How does a small protein grip a surface that is both oily and charged? This site on a transposase family protein from Alloscardovia omnicolens mixes aromatic and aliphatic side chains with lysines, arginines and aspartates, so a binder has to cover nonpolar surface without stranding charges away from water. The structures and binding effects described here are all computed, and none has been measured.

Target sequence: MFRSLNRKNRSHKHEKITKKLLSVNDCHVDEIELDEENYQVHIHIKPLKRVRHRCSICGKKCTVYDHRPEVSTWRHLDFCGFQTFLHAALCRIECSEHGVKTEAVPWASYGSRFTNLFESSVTFFVVRMNKVDVARVMNVNWRTVDSIIKRRKRYVGTR

Starting minibinder, with 63 residues and three helices: MNFRPLIIALNYASGQTPVKNEEELKEILEKAEEKFKKMSDEELKKEMEKFRKKFLKDLEEEQ

Structure prediction before any mutation:
């Protein structure tokens, strides 16, 4: 069963949750839906205007190509026993160097279905245990762990 | 291996004061892992229930 927690005044309703739960800058929370039956939290979020319409590869500001009809979804860190999912309606942009791409978001890397903090937790555990055990702790399959590690290696060298 | 303390540590870390960056997250996870691996399964269940109660109370206060 779904309960919407923001049917009333949005502007003040999410301040505490945003600060505690997301740890994500440069965003607004539009709505939080709690699915108590399945132990899931669904957070409808959007990037702040100043960070929108940037190439997810190079970060340059680009013109809007179109608006995607379906929301994009990322798994975030589990919170208080709940699986947490972020949902955002994004556009595609036209990058002169990289072509038409979905715009960048501040909480995740291009091509990932997981937030940067989720992926950071995976990298924390993989130096302590094997991938099968990490998958068990993070509640994903081991191929997902492997995929995350490969993606993180490609982007870690300059940081 | 008993993975419950690690699962609890992850849930604890995510519920802390806003985690500013990946380095801070890893520091919190390290401390939480040490704390929770010393606890029995029953103590760990109680900790998770405390986290849930706090979360639900915070949601009610925002209504």

Each round edits the template, meaning the best design so far, and is judged against it.

## Round 1

What do E22P, K26Y and F55Y do to the starting design?

Predicted binding is much weaker. In the template, E22 forms a salt bridge with target R152, K26 hydrogen-bonds to target T123, and F55 nestles against target V41, F79, C80 and F82. The variant cannot be placed reliably. Proline removes a charge and may disturb helix 2, but any of the edits could be responsible.

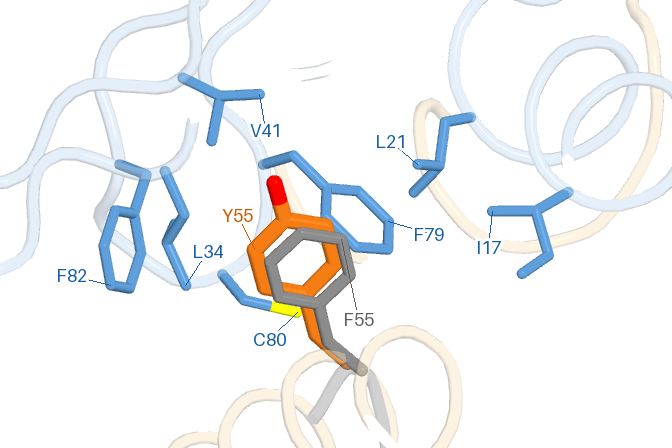
F55Y, with the old side chain gray, the new one orange, and target residues including F79, C80 and F82 blue. Only one of the repeated predictions is pictured each time, with dashes for its possible hydrogen bonds; the description keeps to bonds found in a majority of the models.

## Round 2

What if E22P comes with L29V and F55N?

Computed binding drops sharply, leaving no dependable pose. Besides losing the E22 charge, the binder shortens L29, which lies against target S121 and F124, and makes position 55 polar. Both changes plausibly cost nonpolar contact.

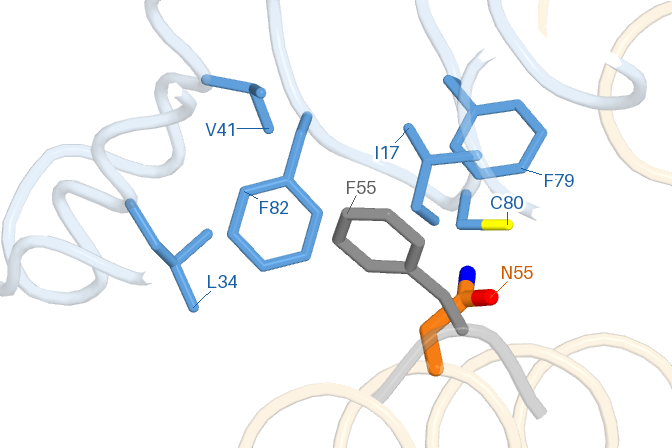
F55N, laid onto the template's pose, near target V41, F79 and F82.

## Round 3

How do F3E, I7A and E62M fare?

They bring a large predicted gain and become the template. The binder shifts: position 3 leaves target D133, R136 and V137, while A7 touches target M129 and V137. M62 keeps contact with target I17, a reasonable partner for methionine. Elsewhere, L10 reaches target F125 and N11 hydrogen-bonds to target D78, though L6 loses its packing. The gain may reflect this whole rearrangement.

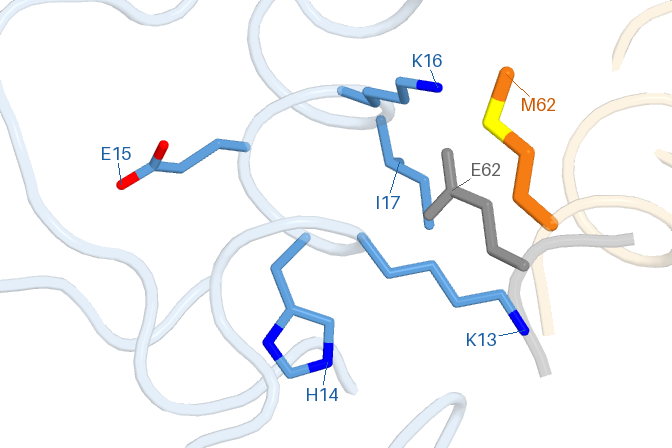
E62M beside target K13 through I17.

## Round 4

What comes of V19I, E22D, L25F and D58I?

The result is a large predicted loss, with no trustworthy pose. The template's V19 and L25 both rest on target L117, while D58 only grazes target L21. Larger side chains may crowd the target around L117, and aspartate at 22 may fall short of target R152.

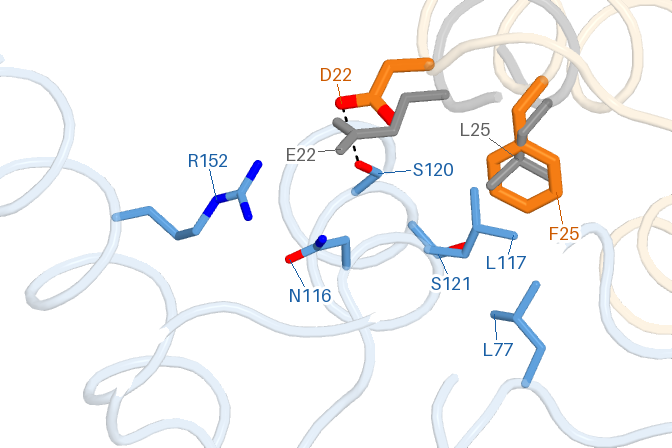
L25F and E22D near target L117, S120, S121 and R152.

## Round 5

How does the template respond to A7I, S14A, F36Y and R52K?

Predicted binding is stronger, and all four edits carry forward. The restored I7 covers target D133 and V134 as well as M129 and V137, and nearby E3 gains a hydrogen bond to the backbone of target N130. The other edited residues make little or no contact, so fuller packing by isoleucine is the likeliest explanation, though it is not tested alone.

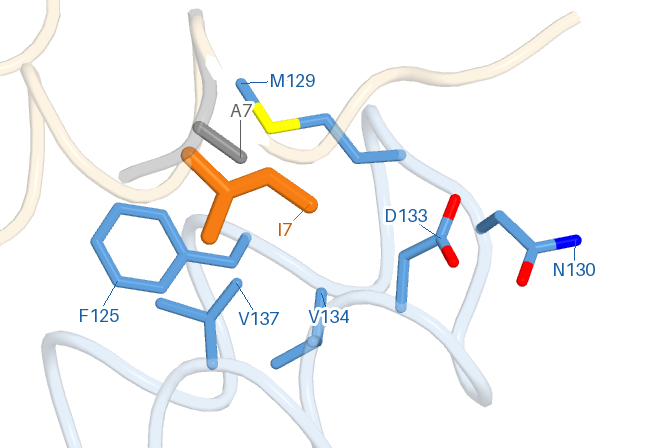
A7I among target M129, D133, V134 and V137.

## Round 6

What is the effect of V19S and E30D?

Computed binding is essentially unchanged, and the template stays. S19 gives up contact with target L117 but keeps the hydrogen bond from its own backbone to target S23. D30, though shorter, still touches target F124 and pairs with target R128. These surviving contacts may explain the tolerance.

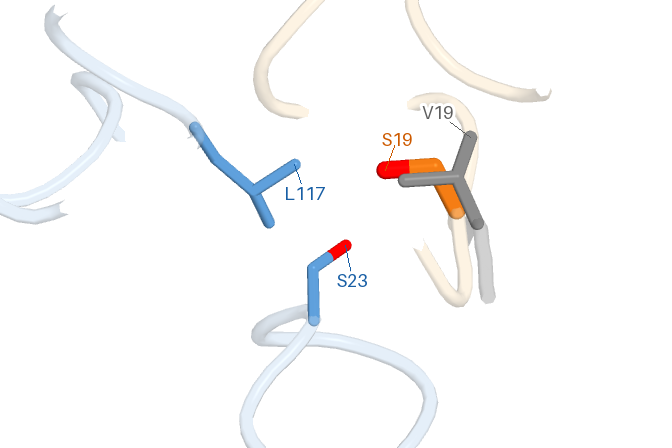
V19S beside target S23 and L117.

## Round 7

Where do Q16S and E33R lead?

Computed binding goes up, and both edits join the template. Position 33 trades a salt bridge with target R128 for packing against target F124 and R128. Despite the like charges, arginine's long chain and flat tip may suit that surface. L29 also gains contact with target S121, while S16 only brushes target F79 and C80. The share of each edit is unknown.

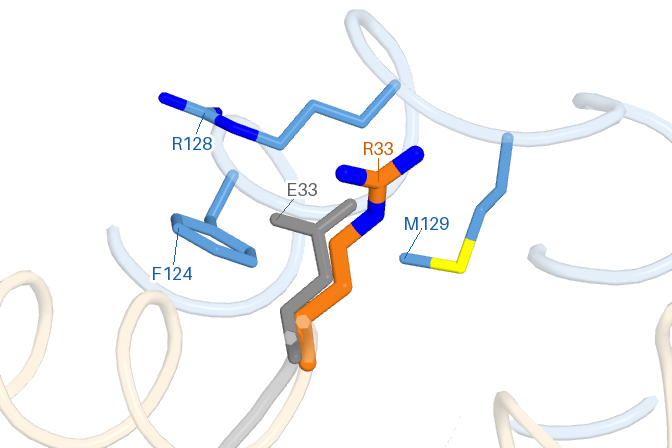
E33R near target F124, R128 and M129.

## Round 8

What happens with E3F, I7L, K52R and M62E?

Predicted binding is weaker. F3 lacks glutamate's hydrogen bond to the backbone of target N130, and neighbouring R4 loses its salt bridge with target D133. L7 keeps isoleucine's partners and adds target F125, and E62 hydrogen-bonds to the target backbone at K16 and I17. These additions apparently fail to offset the losses near the binder's N-terminus.

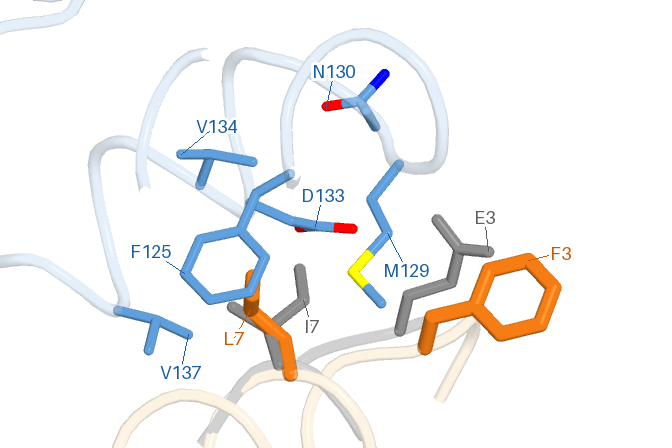
I7L and E3F with target F125, M129, N130 and D133.

## Round 9

What about L25V, K52E and E61Y?

Computed binding falls steeply, and the variant has no reliable placement. In the template, K52 and E61 hardly meet the target, whereas L25 leans on target L117. Valine is shorter and less suited to a helix, which makes it a suspect, but the helix 3 edits cannot be excluded.

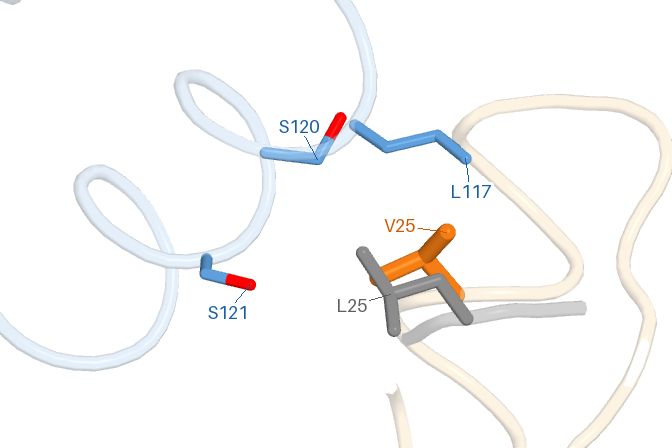
L25V near target L117, S120 and S121.

## Round 10

How do L10A, P18V, K26V and R33Q play out?

They cause a large predicted loss. A10 keeps target F125 but no longer reaches M129, and Q33 moves from target F124 and R128 to M129. Both valines retain their predecessors' partners. Thinner coverage of this target helix may be the cost, despite new contacts elsewhere.

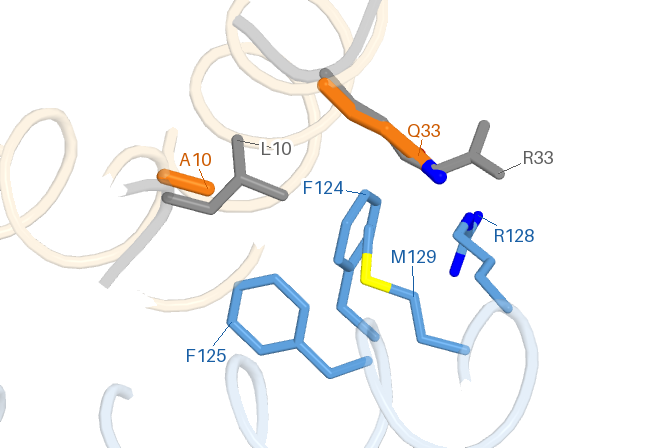
R33Q and L10A with target F124, F125, R128 and M129.

## Round 11

What follows from E3V and A14I?

Predicted binding is far weaker. I14 finds nonpolar partners in target L21, L77 and F79, but the binder shifts. V3 cannot make glutamate's hydrogen bond to target N130, and R4 loses its pairing with target D133. The extra oily contact seems not to repay that disruption.

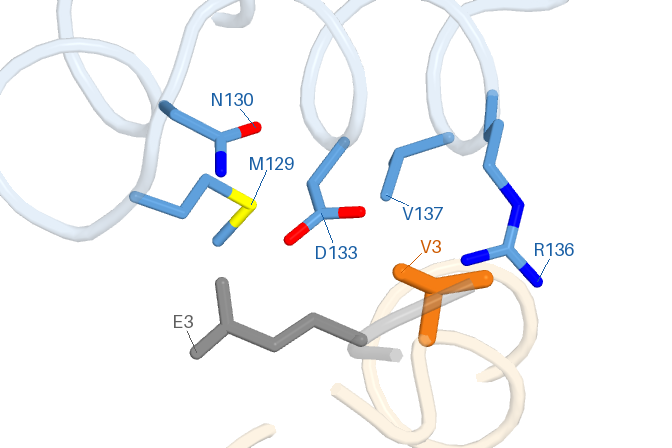
E3V near target N130, D133, R136 and V137.

## Round 12

What do R4H, E22W and M62D bring?

A large predicted loss follows, and the pose becomes uncertain. The edits remove the charges that pair R4 with target D133 and E22 with target R152. They also put an acid where M62 rests on target L5 and I17. Each change could plausibly hurt.

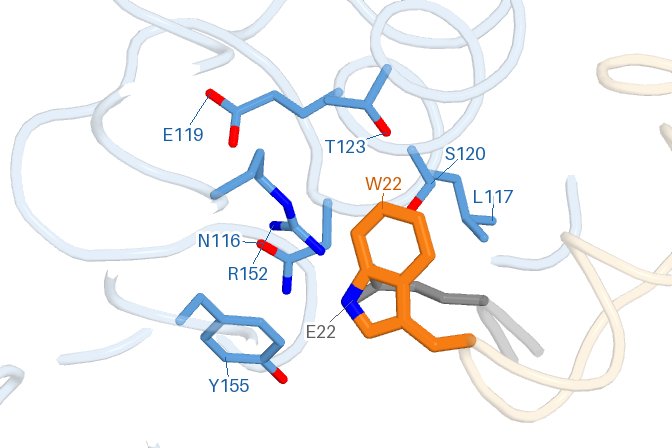
E22W, laid onto the template's pose, near target N116, S120 and R152.

## Round 13

How does a design with E3M, I8M and K20E compare?

Computed binding goes down. M3 lies against target D133 and R136 without the hydrogen bond to N130, M8 slips off target V137, and R4 again loses its salt bridge. Binder position 20 only skims target N25 either way, so the damage probably lies around the start of helix 1.

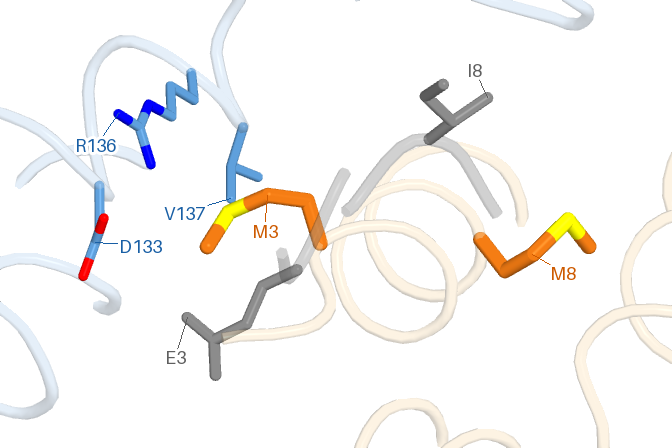
E3M and I8M near target D133, R136 and V137, with the old binder laid onto the new pose.

## Round 14

What changes with N21Q, L29Q and F55A?

Predicted binding is much weaker. Q29 hydrogen-bonds to target S121 but loses F125, and A55 no longer reaches target F82, while position 21 stays peripheral. The binder shifts, and E3 loses its hold on target M129 and N130. Reduced packing against the target's aromatic rings may thus be felt across the interface.

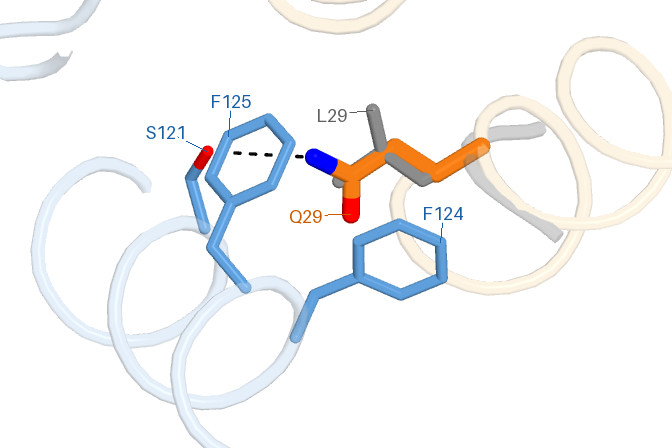
L29Q beside target S121, F124 and F125.

## Round 15

What results from pairing A14H with E22Q?

Computed binding goes far down, with no convincing pose. Glutamine has roughly glutamate's shape but no charge to offer target R152, which suggests that the salt bridge matters. Histidine at 14 could also crowd the space beside target L77.

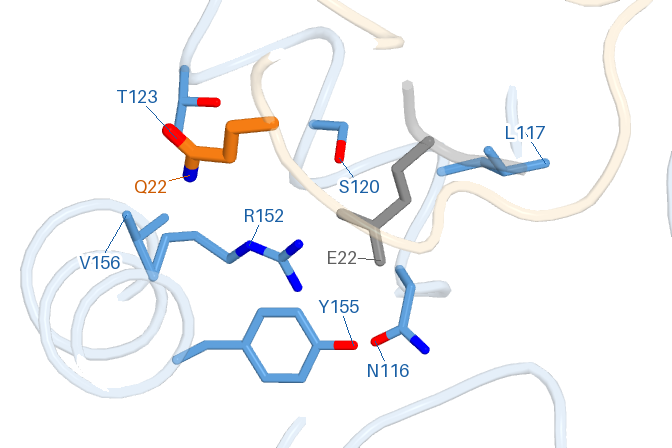
E22Q, laid onto the template's pose, near target N116, S120 and R152.

## Round 16

And E22D together with L59Q?

This is a large predicted loss, and the variant's contacts cannot be trusted. Aspartate keeps the charge but may lack the reach that lets E22 bond with both target S120 and R152. L59Q also puts a polar group where leucine meets target L5, so the cause remains open.

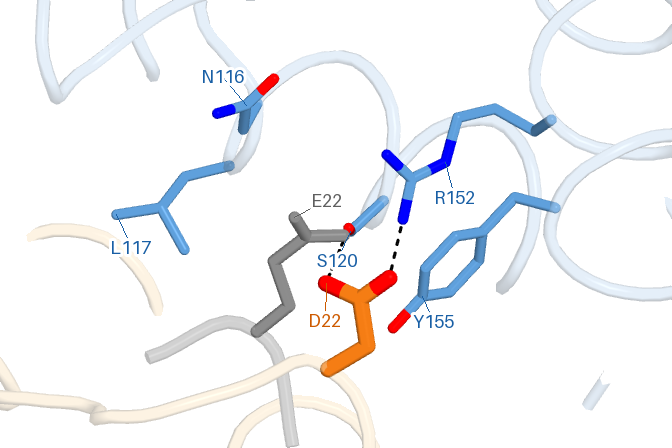
E22D with target N116, S120 and R152.

## Round 17

How do E30Q and R33Y turn out?

Predicted binding holds about level, so neither edit is kept. Q30 replaces the salt bridge to target R128 with a hydrogen bond. Y33 covers target F124 and R128 as arginine does, and adds M129. Coverage appears to matter more than charge here.

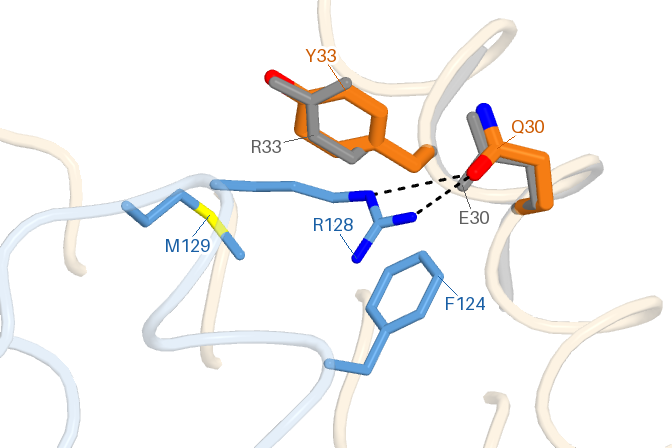
R33Y and E30Q beside target F124, R128 and M129.

## Round 18

What is the outcome of E3R, E22Q and F55L?

Computed binding drops heavily, and no clear pose emerges. The edits reverse the charge that meets the backbone of target N130, neutralize the partner of target R152, and remove the ring lying against target F79 and F82. Their effects cannot be separated.

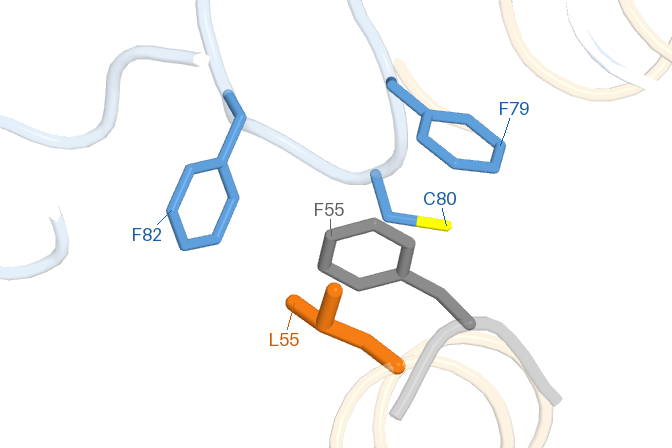
F55L, laid onto the template's pose, near target F79, C80 and F82.

## Which design ranks highest?

The template from round 7 does, with much stronger predicted binding than the start and a confidently modelled interface. It carries F3E, S14A, Q16S, E33R, F36Y, R52K and E62M, with position 7 back at isoleucine.

Final sequence: MNERPLIIALNYAAGSTPVKNEEELKEILEKAREKYKKMSDEELKKEMEKFKKKFLKDLEEMQ

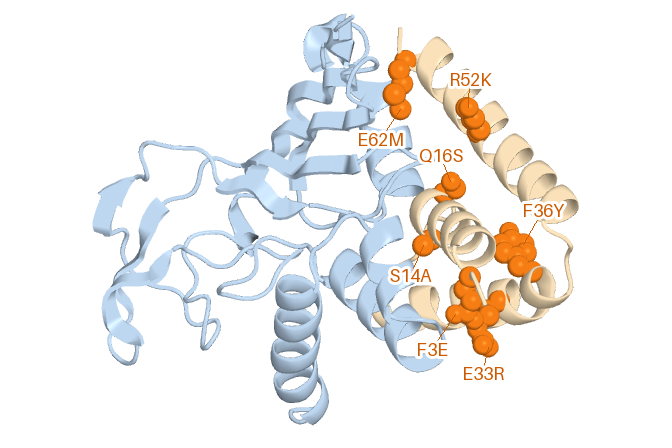
The final complex, with the target pale blue, the binder pale orange, and side chains that differ from the start as orange spheres.

## What does this target want from a binder?

The predictions favor nonpolar packing from all three helices, supported by a few well-placed charges. Because edits always come in groups, each preference is an inference.

At the binder's N-terminus, they favor glutamate at 3 for the backbone of target N130, arginine at 4 for target D133, and sizeable aliphatic residues at 7, 8 and 10 over target F125, M129 and V137. In helix 2, they favor glutamate at 22 facing target S120 and R152, with leucines at 25 and 29 against target L117, F124 and F125. Position 33 suits a long or flat side chain, such as arginine or tyrosine. In helix 3, they favor phenylalanine at 55 against target F79, C80 and F82, and nonpolar residues at 59 and 62 near target L5 and I17.

Binder positions 19 and 30 tolerate the modest changes tried in rounds 6 and 17. The predictions argue against adding bulk at 14 or replacing E3, L25, L29 or F55, and most consistently against replacing E22: every variant that does so shows a large predicted loss, even with aspartate or glutamine.